# A helical minibinder against a Marinomonas MIF-family protein

The target was a member of the macrophage migration inhibitory factor (MIF) family from the bacterium Marinomonas. The site spanned two helices and the loop following the second, mixing charged and nonpolar side chains.

Target sequence: MFRIRVRGLPFEDLEFLSERLIRKLASLTDLPASLFTLEYEKSIYLSVAGASSGFPYFEISWLNSSPQLKPKIATSIEELVRTAVEPQQEIVVVFHDIDEQNYFKNGKHV

Starting binder, 67 residues: SVAEEAVETFEYTGRHFLKALREAVRSGDPEEVARVVRRYARYFKDSVPLYKRKLREERERRRRGGR

Here is the predicted structure of the unmutated complex.
Amino acid sequence: MFRIRVRGLPFEDLEFLSERLIRKLASLTDLPASLFTLEYEKSIYLSVAGASSGFPYFEISWLNSSPQLKPKIATSIEELVRTAVEPQQEIVVVFHDIDEQNYFKNGKHV
Amino acid sequence: SVAEEAVETFEYTGRHFLKALREAVRSGDPEEVARVVRRYARYFKDSVPLYKRKLREERERRRRGGR
């Protein structure tokens, strides 16, 4: 299970990137592409001055993660997203490691 | 190589542009066509500084890679 939740990026941009994101991450992790989910989340960023433009924000939930791969995954996401955003645009990637003891599918451990 | 990555990126971007453009034309909505054109123009433009930087870094590695 490798779940990617994305905020702060328009749907069409994420749709454009989606094939390359999944293929690249599956290659880096040596996992089948069928284990990957990519989720678009619409969001409104707020600041003390009201609404703001926000920034692309990637949350990765990864079952039985390989911590040594995180820098390469984060760099690869940045490089791919950079093909669709402005050069100065901030791009954030956060990892949520999931232990198998905390993961249930259909009420059972997987 | 960086040059091969650039070619792959432009081939990918072009393929997706033509697909999105055909779908927008079929929708009959000229605003949708305009949105697709502007979006893909931006993608092509944004990729140039990325690959200029990666080419500089690759060249630097080759000079140091003699180490």
């Amino acid at each position: 299970m490798f779940r990617i939740r994305v905020r702060g990026l328009p749907f069409e941009d994420l749709e454009f990137l989606s094939e390359r994101l999944i293929r690249k991450l599956a290659s880096l992790t040596d996992l089948p592409a069928s284990l990957f989910t990519l989720e678009y989340e619409k969001s409104i960023y707020l600041s003390v001055a009201g609404a703001s433009s926000g920034f692309p924000y990637f949350e990765i939930s990864w079952l039985n993660s390989s911590p040594q791969l995180k820098p390469k995954i984060a760099t690869s996401i940045e490089e791919l997203v950079r093909t669709a955003v402005e050069p100065q645009q901030e791009i954030v990637v956060v990892f949520h490691d999931i232990d198998e003891q905390n993961y249930f599918k259909n009420g059972k451990h997987v | 190589s960086v040059a091969e990555e650039a070619v792959e990126t432009f081939e990918y971007t072009g393929r997706h542009f033509l697909k999105a453009l055909r779908e927008a034309v079929r929708s009959g909505d000229p605003e949708e066509v305009a949105r697709v054109v502007r979006r893909y123009a931006r993608y092509f433009k944004d990729s140039v500084p990325l690959y200029k930087r990666k080419l500089r870094e690759e060249r630097e590695r080759r000079r140091r890679g003699g180490r």

Nothing was measured in a laboratory: all structures and outcomes here were computed.

In the starting model, binder Tyr12, Thr13 and His16 on helix 1, with Tyr40 and Tyr43 on helix 2, surrounded target Phe16. Helix 1 also met target Glu19 and Arg20, while helix 2 ran past target Glu12 and Asp13 to the stretch from Glu79 to Pro87. Each design was made from, and compared with, the best one so far, called the reference. The starting binder was the first reference.

## The surface around target Phe16

With H16N/R42K, predicted binding dropped sharply. Binder His16 had rested against target Phe16 and hydrogen-bonded to Glu19, while binder Arg42 had formed a salt bridge with target Asp13. The design could not be placed reliably, so its new contacts were unknown. Lysine preserves the charge whereas asparagine gives up the ring, making H16N the likelier cause, though this was not isolated.

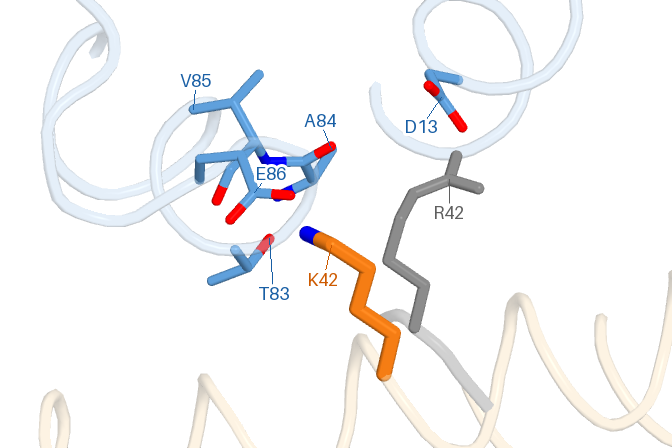
R42K near target Asp13 and Thr83 to Glu86, with the old side chain gray, the new one orange and target residues blue. The close-ups each come from a single predicted structure, whose polar contacts are dashed; a bond that most other predictions lack is treated as absent in the text.

Y12R/K54L in the binder greatly weakened modelled binding. Binder Tyr12 had lain against target Phe16, Glu19 and Arg20 and hydrogen-bonded to the Phe16 backbone, and binder Lys54 had paired with target Glu79. No dependable complex emerged. Plausibly, arginine brought an unwelcome positive charge toward target Arg20, while leucine could not replace the salt bridge.

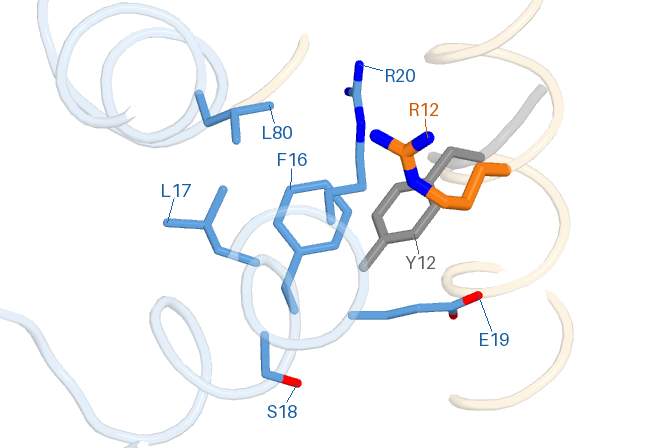
Y12R laid onto the earlier pose, beside target Phe16, Glu19 and Arg20.

The next change, R39L/L50F, made the predicted hold much looser. Binder Arg39 had leaned on target Glu12, and binder Leu50 on target Arg82 and Thr83. Losing a positive charge near an acid may have hurt, as may the bulkier ring, but the new arrangement was too uncertain to tell.

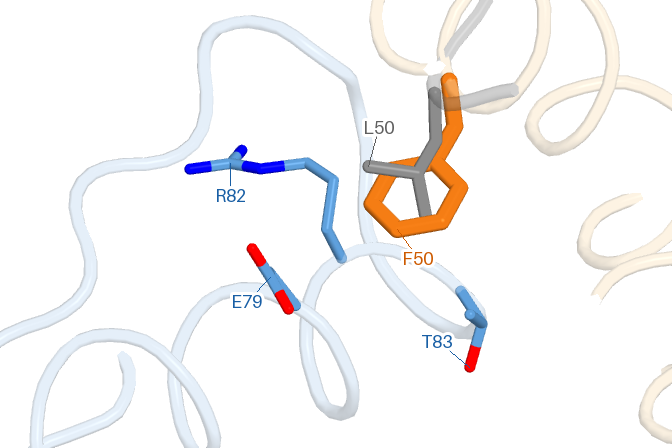
L50F laid onto the earlier pose, beside target Glu79, Arg82 and Thr83.

With R42K/Y43R included, the binder was expected to fall far short of the reference. Binder Tyr43 had contacted target Asp13, Phe16 and Ala84, also hydrogen-bonding to Asp13, the salt-bridge partner of binder Arg42. The design found no convincing placement. Arginine could in principle pair with the acid, but would probably be a poor substitute for a ring between nonpolar groups.

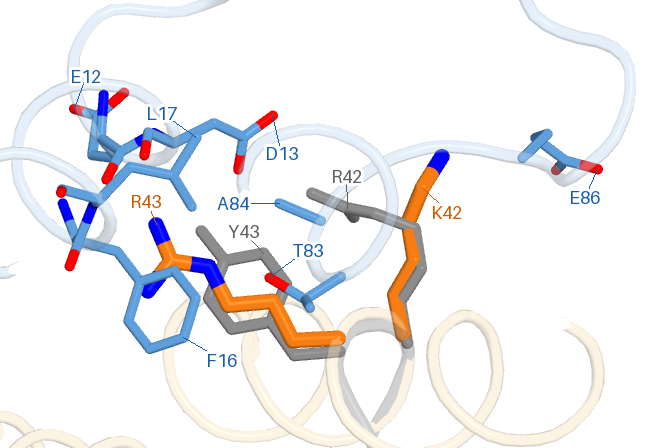
R42K/Y43R laid onto the earlier pose, near target Asp13, Phe16 and Ala84.

When Y12F/S47D was tried, computed binding fell steeply. Phenylalanine kept the ring of binder Tyr12 but lacked the hydroxyl for bonding to the target backbone. Binder Ser47 had only grazed target Thr83, and aspartate there may have put a charge where water could not easily reach it. Without a trustworthy structure, either explanation remained possible.

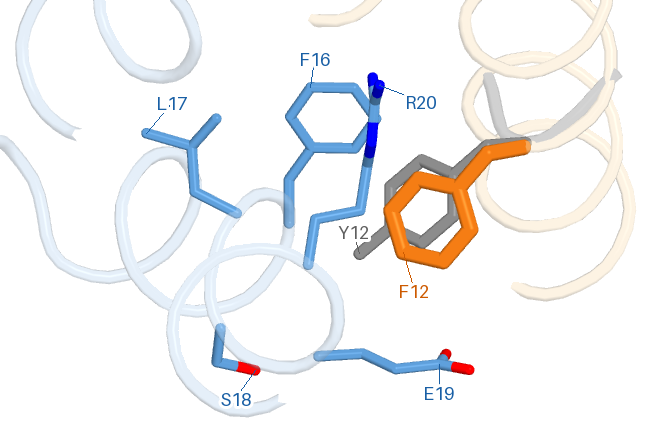
Y12F laid onto the earlier pose, alongside target Phe16 to Arg20.

Y12E/T13I/L50F severely weakened predicted binding. Binder Tyr12 and Thr13 had both touched target Phe16, and binder Leu50 had met target Arg82 and Thr83. Glutamate might have attracted target Arg20, but offered little of tyrosine's flat packing surface. The complex was unresolved, and the loss could not be assigned to one edit.

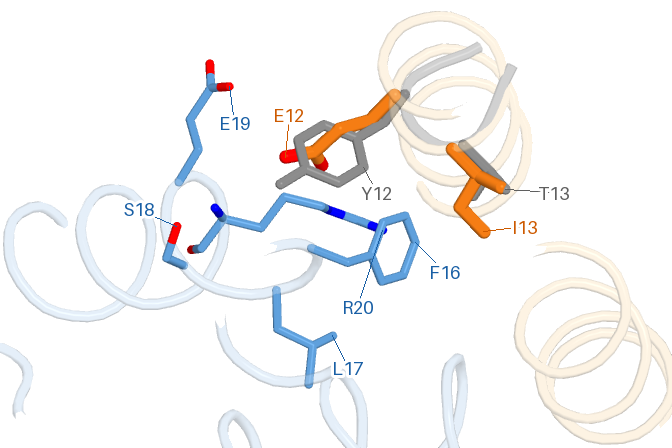
Y12E/T13I laid onto the earlier pose, alongside target Phe16 to Arg20.

The effect of T13L/R39Y was a far looser modelled hold. A larger side chain replaced binder Thr13 against target Phe16, and a neutral ring replaced binder Arg39 against target Glu12. Crowding and lost charge attraction were reasonable guesses, although no new contacts could be read with confidence.

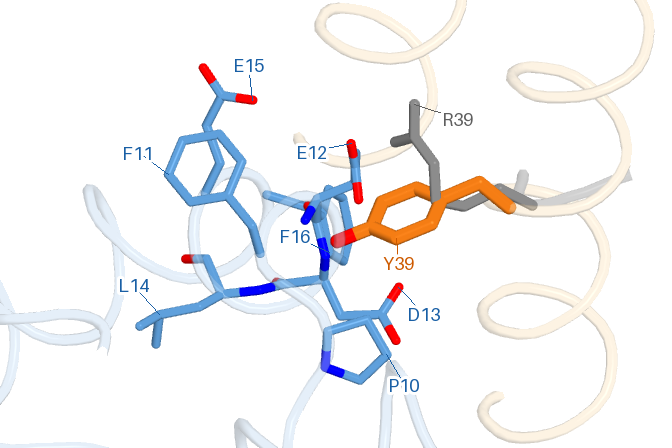
R39Y laid onto the earlier pose, near target Glu12, Asp13 and Phe16.

A binder carrying H16L/S47Q was predicted to underperform the reference by a wide margin. Leucine could offer target Phe16 a nonpolar surface, but not the hydrogen bond that binder His16 had made to target Glu19. Glutamine also needed more room than binder Ser47 beside target Thr83. This design, too, lacked a reliable placement.

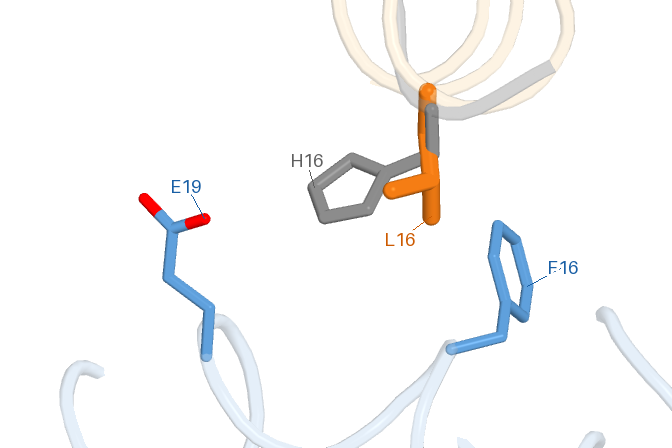
H16L laid onto the earlier pose, beside target Phe16 and Glu19.

With Y12L/R39L/R42K, binding dropped heavily in the prediction. The edits altered the binder's partners for target Phe16, Glu12 and Asp13, respectively, and left no credible complex. Along with the earlier replacements of binder Tyr12, this suggested that a merely hydrophobic side chain was insufficient there, though other edits had always come with it.

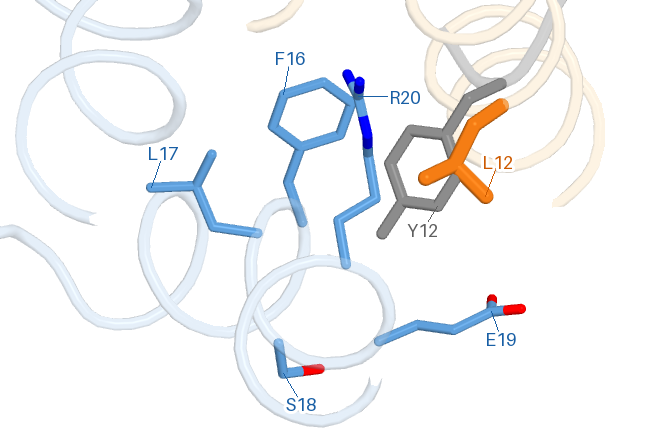
Y12L laid onto the earlier pose, alongside target Phe16 to Arg20.

## Binder helix 2 and the target's helix-to-loop junction

D46N/K52R in the binder greatly strengthened predicted binding. Binder Asp46 had simply rested on target Val85, whereas Asn46 hydrogen-bonded to the backbone of target Thr83 and Val85 and sat against Thr83. Unlike aspartate, asparagine can donate hydrogen bonds, which suits the exposed carbonyls at the end of a helix. Binder position 52 had no persistent target contact before or after, so D46N was the more plausible contributor, although it was not tested alone.

Elsewhere, binder Thr9 gained packing against target Arg20, and binder Leu50 left target Arg82 for Glu79. Binder Arg15 and His16 lost their polar links to target Glu19. This design became the reference, and both edits were carried forward.

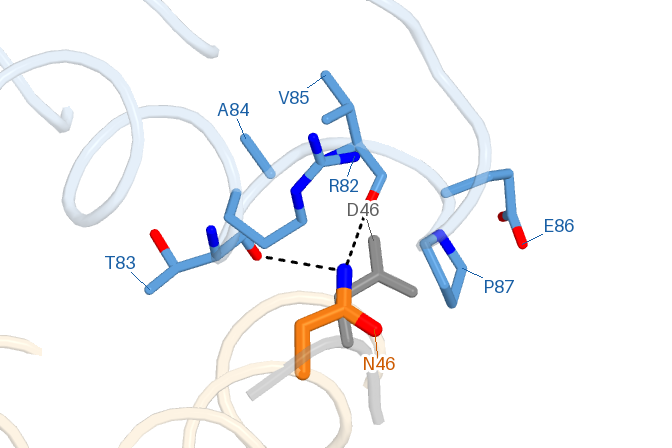
D46N beside target Arg82 to Pro87, including Thr83 and Val85.

The change T13D/R42L left the computed hold much looser. In the new reference, binder Arg42 both paired with target Asp13 and hydrogen-bonded to the Ala84 backbone, and a leucine side chain could do neither. Aspartate in place of binder Thr13 would also have set a charge against target Phe16. Both were plausible costs, but the design's position on the target was uncertain.

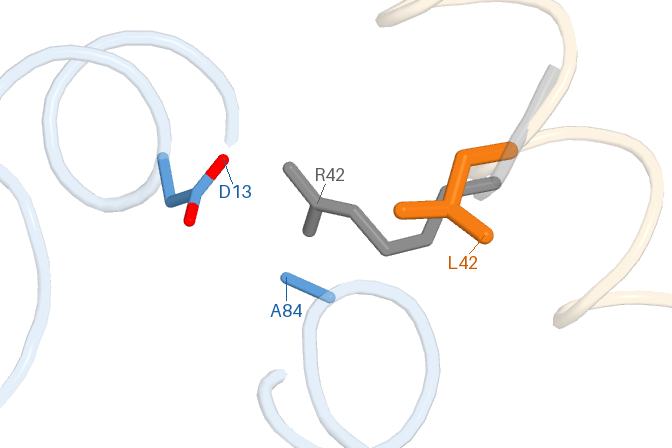
R42L with target Asp13 and Ala84.

With L50G/Y51F/R53K included, the binder was expected to underperform the reference. Binder Leu50 had pressed against target Glu79, while binder Tyr51 had only brushed target Arg20, and binder Arg53 target Glu78 and Glu79. None of the replacements kept a steady contact. Binder Thr9 also lost its hydrogen bond and packing with target Arg20, and binder Glu5 no longer sat near the like charge of target Glu79. Glycine, which removes packing surface and tends to destabilize helices, was a reasonable suspect.

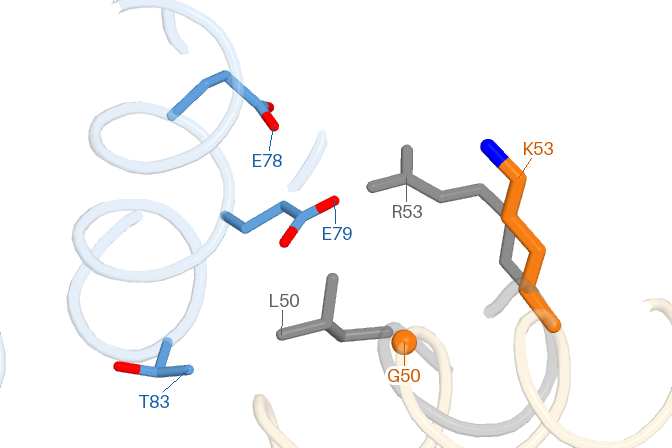
L50G/R53K near target Glu78, Glu79 and Thr83.

When R42T/L50F was tried, modelled binding fell sharply. Binder Thr42 merely skimmed target Thr83 and Ala84, without the Asp13 salt bridge or the backbone hydrogen bond. Binder Phe50 still lay against target Glu79, as leucine had. Packing was also lost between binder Thr9 and target Arg20, and between binder Lys54 and target Glu79. The contacts pointed toward the short, neutral residue at 42, without clearing the phenylalanine.

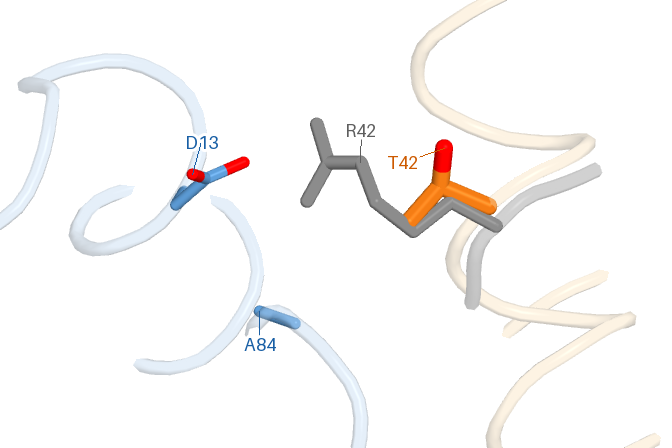
R42T with target Asp13 and Ala84.

G14R/V37L/R42K strengthened predicted binding. Binder Lys42 kept the salt bridge to target Asp13 and the bond to the Ala84 backbone, and added packing against Ala84. Binder positions 14 and 37 made no steady target contact in either form, though arginine and leucine favor helices more than glycine and valine do and may have steadied the fold. Binder Leu50 regained target Arg82, while binder Arg53 and Glu57 came near the like charges of target Arg82 and Glu79, respectively.

All three edits passed into the new reference, with none individually credited. R42K had appeared in three much poorer designs, so those losses probably reflected its companion edits or the earlier background.

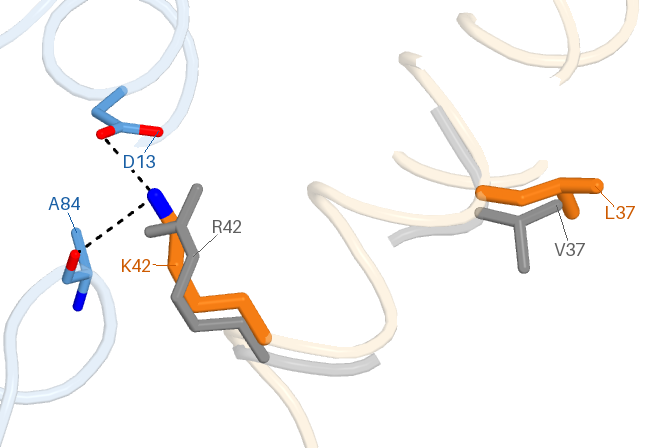
V37L/R42K with target Asp13 and Ala84.

## Target Asp13, Phe16 and Arg20

The change Y40W/K42F made the predicted hold far looser. Binder Tyr40 had flanked target Phe16, where tryptophan may have been too large. Phenylalanine could not reproduce the polar bonds from binder Lys42 to target Asp13 and Ala84. No dependable structure was available to separate these effects.

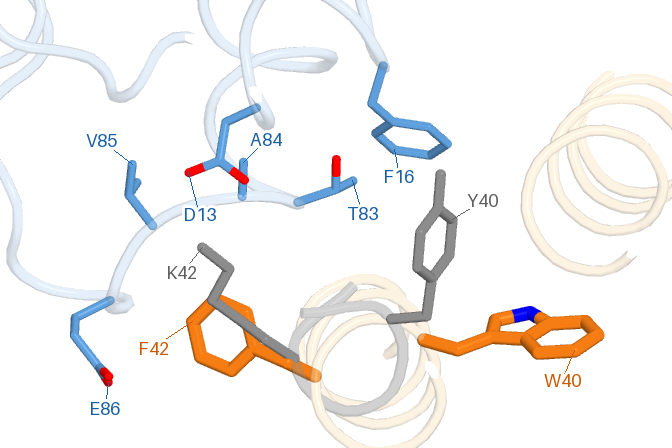
Y40W/K42F near target Asp13, Phe16 and Ala84.

Carrying Y12R/K42H/S47L, the binder was expected to trail the reference badly. It gave up the Tyr12 ring that had lain along target Phe16, Glu19 and Arg20, offered target Asp13 a shorter and mostly neutral histidine, and added bulk beside target Thr83. Any of these could have contributed, and the bound arrangement remained unclear.

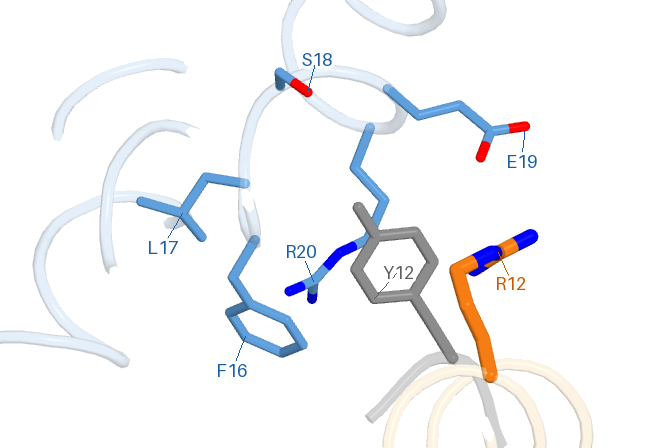
Y12R alongside target Phe16 to Arg20.

With T9E/T13I, computed binding dropped. Binder Glu9 formed a salt bridge with target Arg20 in place of threonine's hydrogen bond and packing, but binder Ile13 hardly reached target Phe16. Binder Tyr12 lost its bond to the target backbone and its contact with Glu19. The new ion pair, even with binder Glu5 no longer near target Glu79, apparently did not make up for the poorer fit around target Phe16.

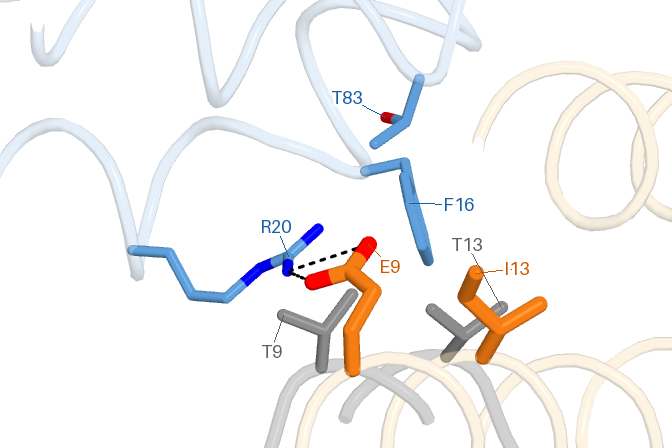
T9E/T13I near target Phe16, Arg20 and Thr83.

## The whole interface

The best design was G14R/V37L/R42K/D46N/K52R. It was predicted to bind far better than the starting binder, with a confidently modelled interface.

Final sequence: SVAEEAVETFEYTRRHFLKALREAVRSGDPEEVARVLRRYAKYFKNSVPLYRRKLREERERRRRGGR

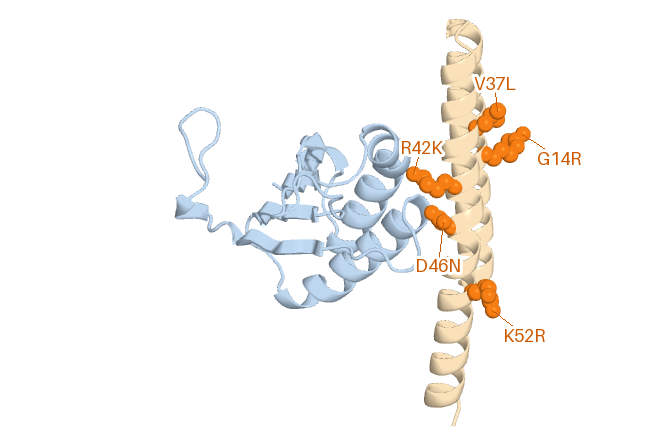
The final complex, with the target pale blue, the binder pale orange and side chains that differ from the start as orange spheres.

Because edits always came in groups, preferences at single positions remained inferences. The predictions favored enclosing target Phe16 with binder Tyr12, His16, Tyr40 and Tyr43 and the small Thr13. Rings that could also hydrogen-bond seemed especially suitable: in the final model, binder Tyr12 bonded to the target backbone, His16 to target Glu19 and Tyr43 to target Asp13.

At the target's helix-to-loop junction, the predictions favored a neutral amide at binder position 46 for the backbone of Thr83 and Val85, and a long positive side chain at binder position 42 to span target Asp13 and Ala84. Binder Thr9, Arg39, Pro49 and Leu50 supplied surrounding packing, while binder Arg15, Arg53 and Lys54 paired with target Glu19, Glu78 and Glu79, respectively. Helix-favoring residues away from the interface may also have helped.

The predictions disfavored designs that replaced the binder's rings around target Phe16, enlarged or charged binder positions 13 or 47, removed the positive charge at 39 or 42, or exchanged Leu50 for glycine or phenylalanine.